# Mutating a minibinder against a Bacillus competence protein

A lone tyrosine stands among leucines, valines and polar side chains on a largely helical patch of our target, a competence protein from Bacillus. Facing it is an 85-residue minibinder. Every structure and binding outcome here comes from computation, and none from measurement.

Target sequence: MLVNAKEAVLEELFDQYIDQLHMSCTCSRCREDVLALALNAVKPQYVTDQSKLAYIKAELVDKQKNTSMLVTLAEAARKVNENPLCASNRRGRE

Starting binder: SRAVRRRLLRLARRAARAARRGDERAIRRYMRRALRILRRNPRESGLMVFLMRSVAEAFESWEELSEEDRNYARRGIFVLADYVQ

Folding the sequences together gives this model.
């Protein structure tokens, strides 16, 4: 099994803090847009071992080191908030 | 509380202005002040509080940080100044 450990961590942090990111829209498209931007802005960390995945998740969630993940999420949320692409927030041209 | 978050926001904005002019000593003074506020308010929680604590602690141990971690702390100042209104 090949997984990106950073995906699980970013999803978890985003779910924990989404109400505090001051997003104007939190629909599924906007949430996916934030996660995509954040995942593309961090170095991926691929693992093939469930015990390594659990270890990495614990390190990234429980430490001062998750500052980089939270800063990246907040920057991504700001970008989506400034220009949301979901259907309900397009400028009505469709 | 709203009062504590407003005090932290003012400090973040001052630190952001200091960062734009390259005044690292001013940044450190504002971050020490933020840490004192957080120690006096241990029940404060949430994203802004967590980020402020993390960024301020990075400036307390600046000499021990990699350049990558220093860059995240600098970016964190602007996140705090712009996103906690």
């Amino acid at each position: 099994m090949l997984v990106n450990a950073k995906e699980a961590v970013l999803e978890e942090l985003f779910d924990q803090y989404i109400d505090q990111l001051h997003m104007s829209c939190t629909c599924s498209r906007c949430r996916e847009d934030v996660l995509a931007l954040a995942l593309n802005a961090v170095k991926p960390q691929y693992v093939t071992d469930q015990s390594k995945l659990a270890y990495i998740k614990a390190e990234l969630v429980d430490k001062q080191k998750n500052t980089s993940m939270l800063v990246t999420l907040a920057e991504a949320a700001r970008k989506v908030n400034e220009n949301p692409l979901c259907a309900s927030n397009r400028r009505g041209r469709e | 509380s709203r009062a504590v978050r407003r005090r932290l926001l003012r400090l973040a904005r001052r630190a952001a202005r200091a960062a734009r002019r390259g005044d690292e000593r001013a940044i450190r003074r504002y971050m020490r002040r933020a840490l004192r506020i957080l120690r006096r308010n241990p029940r404060e929680s949430g994203l802004m509080v967590f980020l402020m604590r993390s960024v301020a602690e990075a400036f307390e141990s600046w000499e021990e940080l990699s350049e990558e971690d220093r860059n995240y702390a600098r970016r964190g100042i602007f996140v705090l100044a712009d996103y906690v209104q």

From binder helix 3, L47, F50 and L51 gather around target L70, while S54 and E57 hydrogen-bond to target T67 and Q64, respectively. From helix 4, Y72, R75 and V79 cover the target between S68 and E75. Each round mutates the incumbent, meaning the best binder so far, and is judged against it.

## Round 1: R75N

Variant R75N shows a large loss in predicted affinity. The arginine lies against target V71 and forms a salt bridge with target E75. Asparagine is shorter and neutral, so it probably does neither, although the variant yields no reliable complex to inspect.

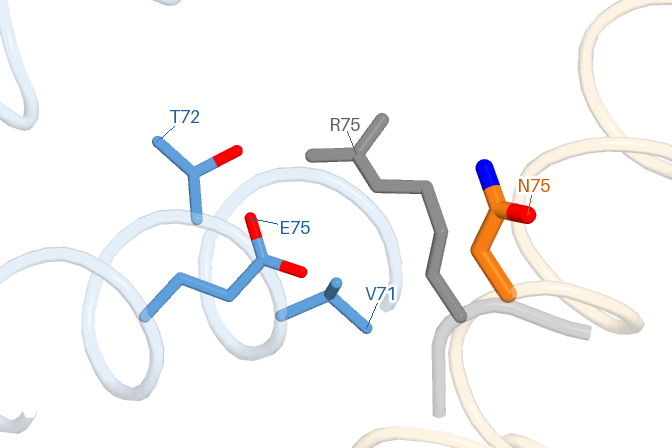
R75N beside target V71, T72 and E75, with the old side chain gray, the new one orange and target residues blue. Dashes in these pictures mark polar contacts in a single prediction; the text follows the consensus of the predictions, so the two can differ.

## Round 2: L47E

It would seem that L47E leaves predicted affinity far lower. The leucine nestles among target Y17, Q20, L21 and L70, its backbone hydrogen-bonded to Q20. The mutant cannot be placed with confidence, plausibly because burying a carboxylate among these mostly greasy neighbors is costly.

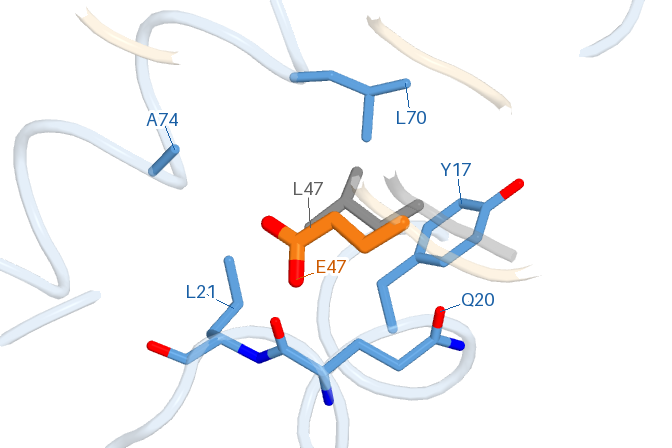
L47E, laid onto the earlier design's pose, with target Y17, Q20, L21, L70 and A74.

## Round 3: L47I

Once L47I is made, the binder is expected to grip more loosely than the incumbent. Isoleucine keeps the backbone hydrogen bond and the packing against target Y17, Q20 and L21, but loses L70. Elsewhere, binder F50 picks up target Y17 and binder V79 leaves target A74. Moving the branch toward the backbone apparently spoils the fit, even with hydrophobicity preserved.

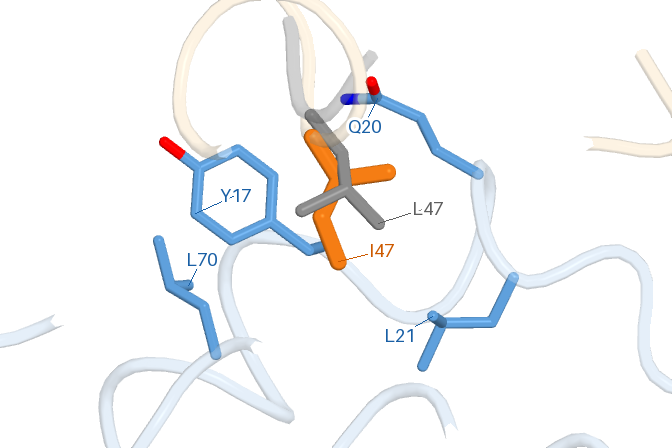
L47I among target Y17, Q20, L21 and L70.

## Round 4: G46I

Taken alone, G46I is predicted to bind far less tightly than the incumbent. This loop glycine only grazes target Y17 and Q20, and the mutant has no trustworthy pose. There may be no room for a bulky side chain, or the loop may need glycine's backbone freedom.

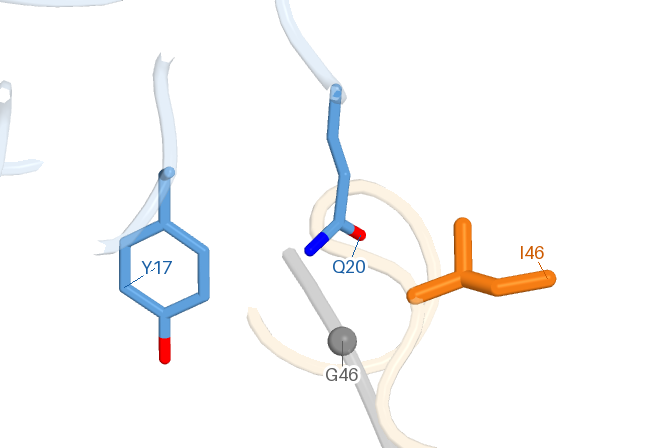
G46I near target Y17 and Q20.

## Round 5: G76M

Once G76M is introduced, the design becomes a much weaker binder in the model. The glycine, on helix 4, just brushes target V71. With methionine the binding geometry is uncertain; my guess is that glycine lets the helices approach closely and a long side chain holds them apart.

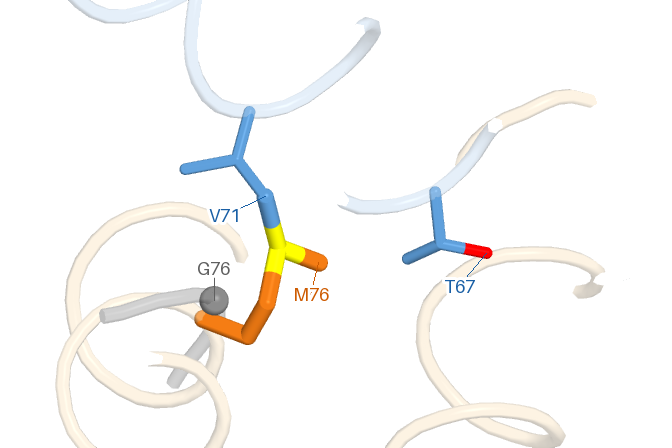
G76M with target T67 and V71.

## Round 6: L51S

For L51S, the calculation gives a steep loss in affinity. Binder L51 rests against target L70, whereas the serine variant finds no convincing placement. A small hydroxyl-bearing side chain presumably leaves that hydrophobic surface poorly covered.

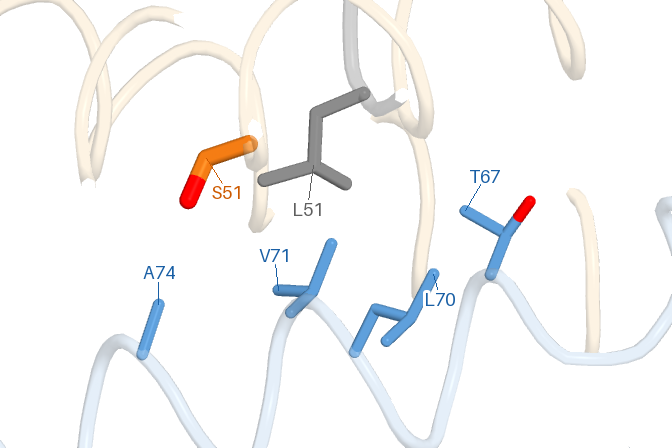
L51S facing target T67, L70, V71 and A74.

## Round 7: R75H

R75H appears to leave computed affinity much lower. No dependable complex emerges to show what replaces arginine's contacts with target V71 and E75. Histidine is shorter and mostly uncharged at neutral pH, so it likely shares asparagine's shortcomings.

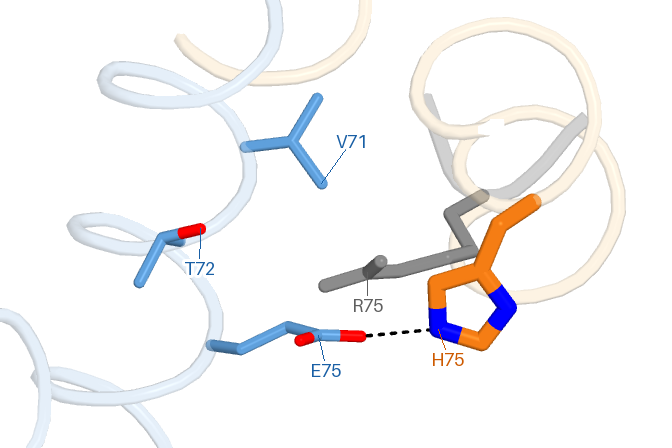
R75H beside target V71, T72 and E75.

## Round 8: L51Y

With L51Y, the binder is predicted to hold the target far more loosely than the incumbent does. Leucine's contact with target L70 gives way to an unresolved arrangement. If serine is too small and polar here, tyrosine may be too bulky.

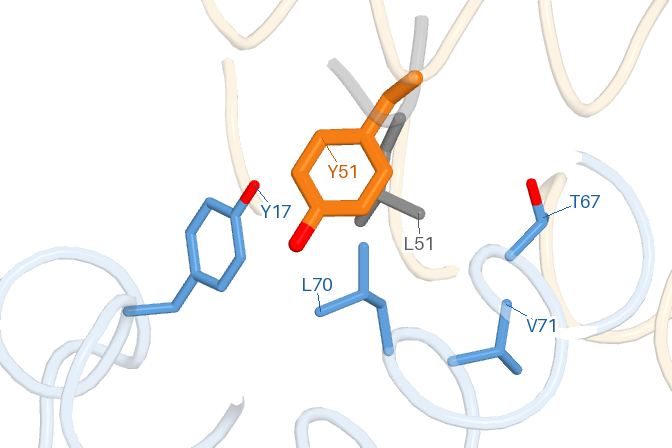
L51Y with target Y17, T67, L70 and V71.

## Round 9: D82E

On its own, D82E may well bind about as tightly as the incumbent, according to the prediction. Either acid only skims target R78, so the extra methylene seems to buy nothing. The starting design remains the incumbent.

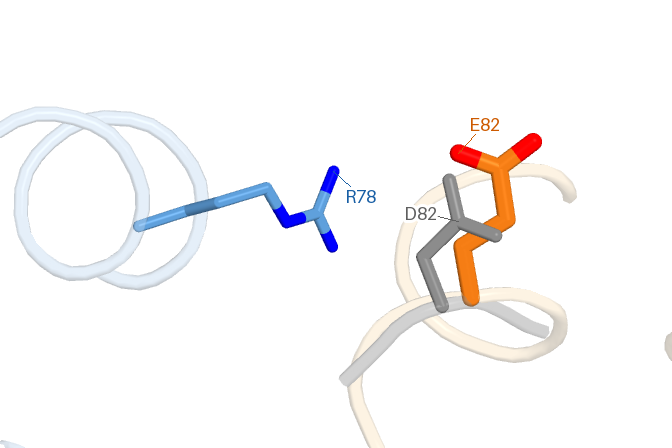
D82E near target R78.

## Round 10: S54M

Introducing S54M makes for a far weaker predicted binder. The serine sits against target T67 and hydrogen-bonds to it. Methionine removes the hydroxyl and adds bulk, either of which could matter, but its pose is too uncertain to say.

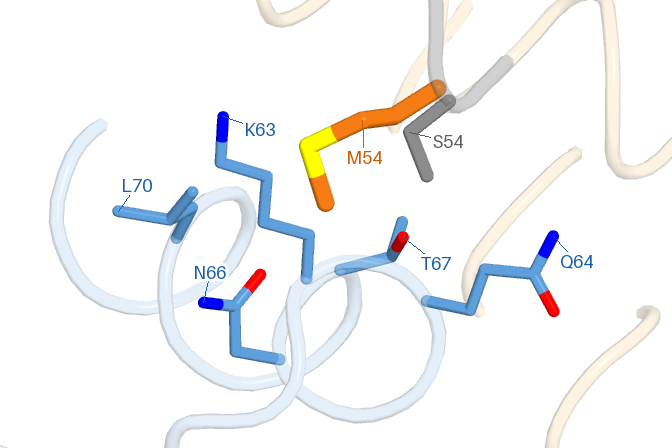
S54M among target K63, Q64, N66, T67 and L70.

## Round 11: V84L

Variant V84L shows a gain in predicted affinity and becomes the incumbent. In this binder loop, valine lightly touches target H22, and leucine extends that light touch to Q20 and L21.

The larger change is next door, where binder Y83 now packs against target L21 and hydrogen-bonds to the backbone of L21 and H22. Binder S54 loses its packing with target T67, as does binder V79 with target A74. I infer that leucine helps indirectly, by settling Y83 onto the target loop.

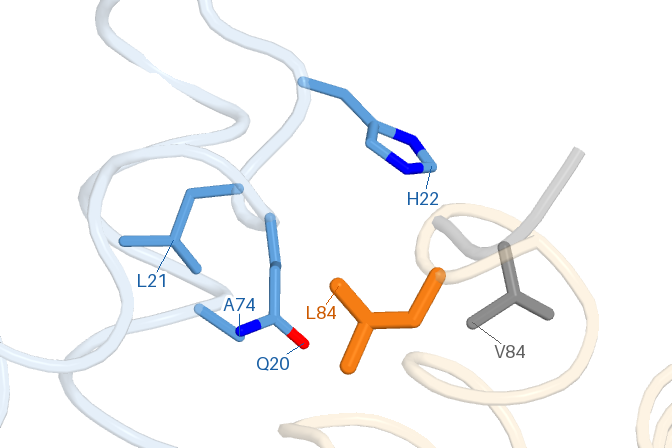
V84L with target Q20, L21, H22 and A74.

## Round 12: L51Y

On the V84L background, L51Y would seem to leave modelled affinity far lower. Binder L51 now only brushes target L70 and V71, yet tyrosine again gives no credible complex. A lightly engaged position may still lack room for a ring.

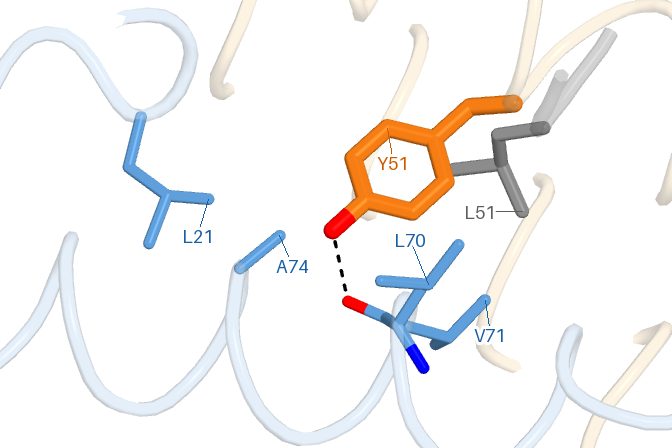
L51Y facing target L21, L70, V71 and A74.

## Round 13: R75I

Once R75I is made, the expected grip is much looser than the incumbent's. Here the arginine contributes its salt bridge to target E75, which isoleucine cannot form, and the mutant's placement is unreliable. Together with asparagine and histidine, this suggests a need for both reach and positive charge.

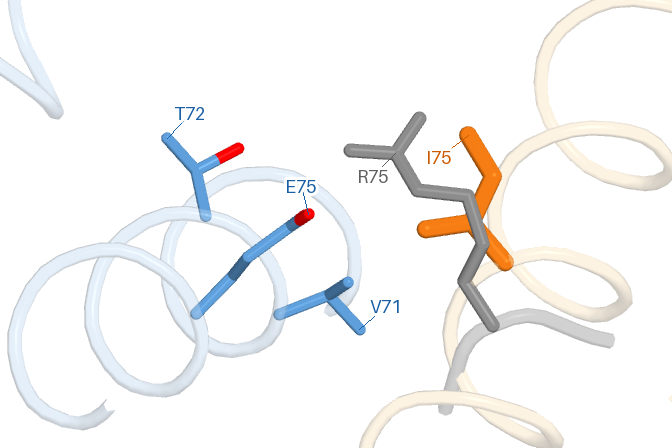
R75I beside target V71, T72 and E75.

## Round 14: S54M

Added to V84L, S54M is predicted to bind far less tightly than the incumbent. This time there is an interpretable pose: methionine lies against target Q64 and T67, but serine's hydrogen bond to T67 is gone, as is the bond from binder Y83 to the target H22 backbone. The new packing apparently cannot replace a small polar side chain.

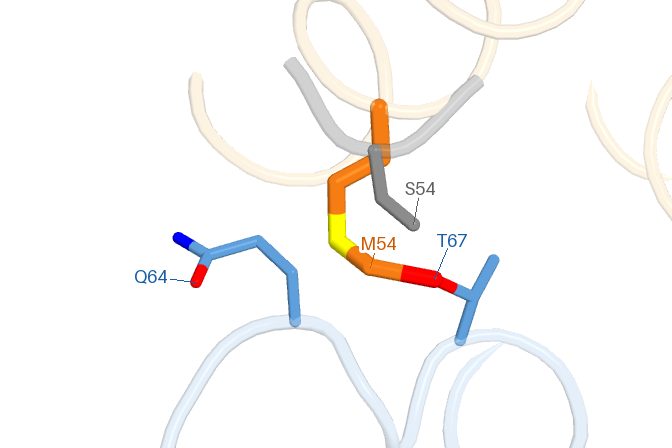
S54M with target Q64 and T67.

## Round 15: F50E

Once F50E is introduced, the design becomes a tighter binder in the model and takes over as incumbent, retaining V84L. The phenylalanine, originally against target N66 and L70, by now leans on target Q64. Glutamate makes only glancing contact with target Y17, K63 and L70, with no salt bridge.

Meanwhile, binder S54 regains its packing against target T67 and adds hydrogen bonds to target N66 and the T67 backbone. Binder L47 lets go of target L70, and binder Y83 loses its bond to the target H22 backbone. Removing the ring may let S54 seat more closely, though the contacts leave the role of the charge unexplained.

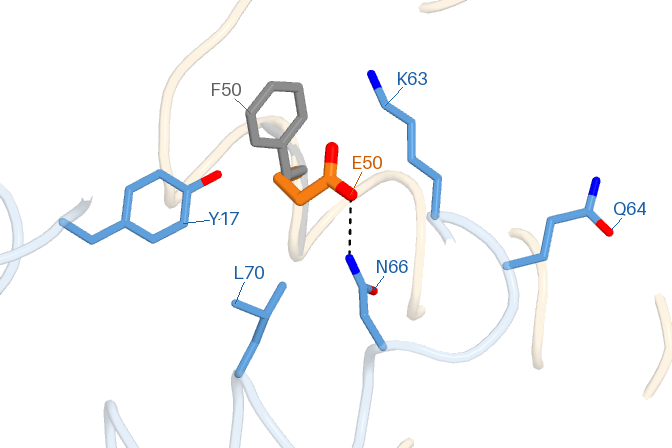
F50E among target Y17, K63, Q64, N66 and L70.

## Round 16: E57Q

For E57Q, computed affinity is essentially unchanged, and the incumbent stays. Binder E57 no longer has its initial hydrogen bond, and acid and amide alike merely graze target K63 and Q64. The charge seems to matter little here.

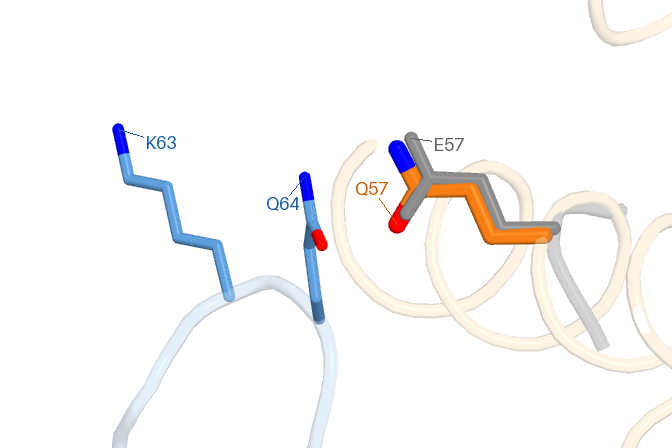
E57Q near target K63 and Q64.

## The resulting design and what the target wants

The best design carries V84L and F50E. It is predicted to bind far better than the start, with a confidently modelled interface.

Final binder: SRAVRRRLLRLARRAARAARRGDERAIRRYMRRALRILRRNPRESGLMVELMRSVAEAFESWEELSEEDRNYARRGIFVLADYLQ

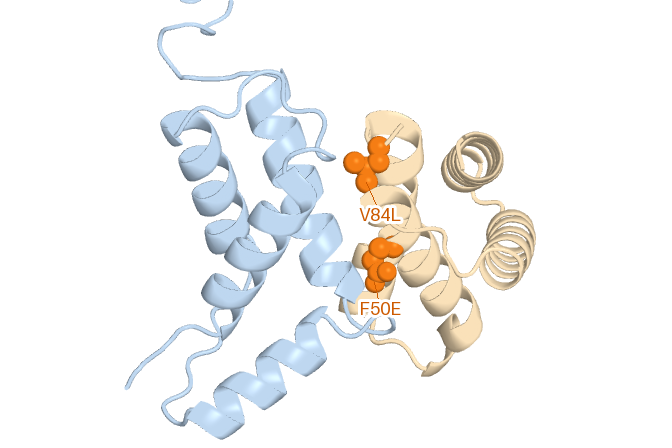
The whole final complex, with the target pale blue, the binder pale orange and the side chains changed by F50E and V84L as orange spheres.

On binder helix 3, the predictions favor leucine at 47 against target Y17, Q20 and L21, leucine at 51 against target L70, and a small hydrogen-bonding serine at 54 for target N66 and T67. On helix 4, they favor arginine at 75, long enough to cross target V71 and pair with target E75. Binder Y72 covers target S68 and V71, and binder V79 meets target E75. Binder Y83 hydrogen-bonds to the target loop while packing against its L21 and H22 and the target's helical A77 and R78. Alternatives to Y72, V79 and Y83 remain untested.

Around this core, the predictions prefer glutamate to phenylalanine at binder position 50 and leucine to valine at 84, probably for their effects on nearby residues, and are indifferent to the conservative swaps at 57 and 82. They argue against bulk in place of binder G46 or G76, an acid or a beta-branched residue at 47, serine or tyrosine at 51, methionine at 54, and shorter, neutral side chains at 75.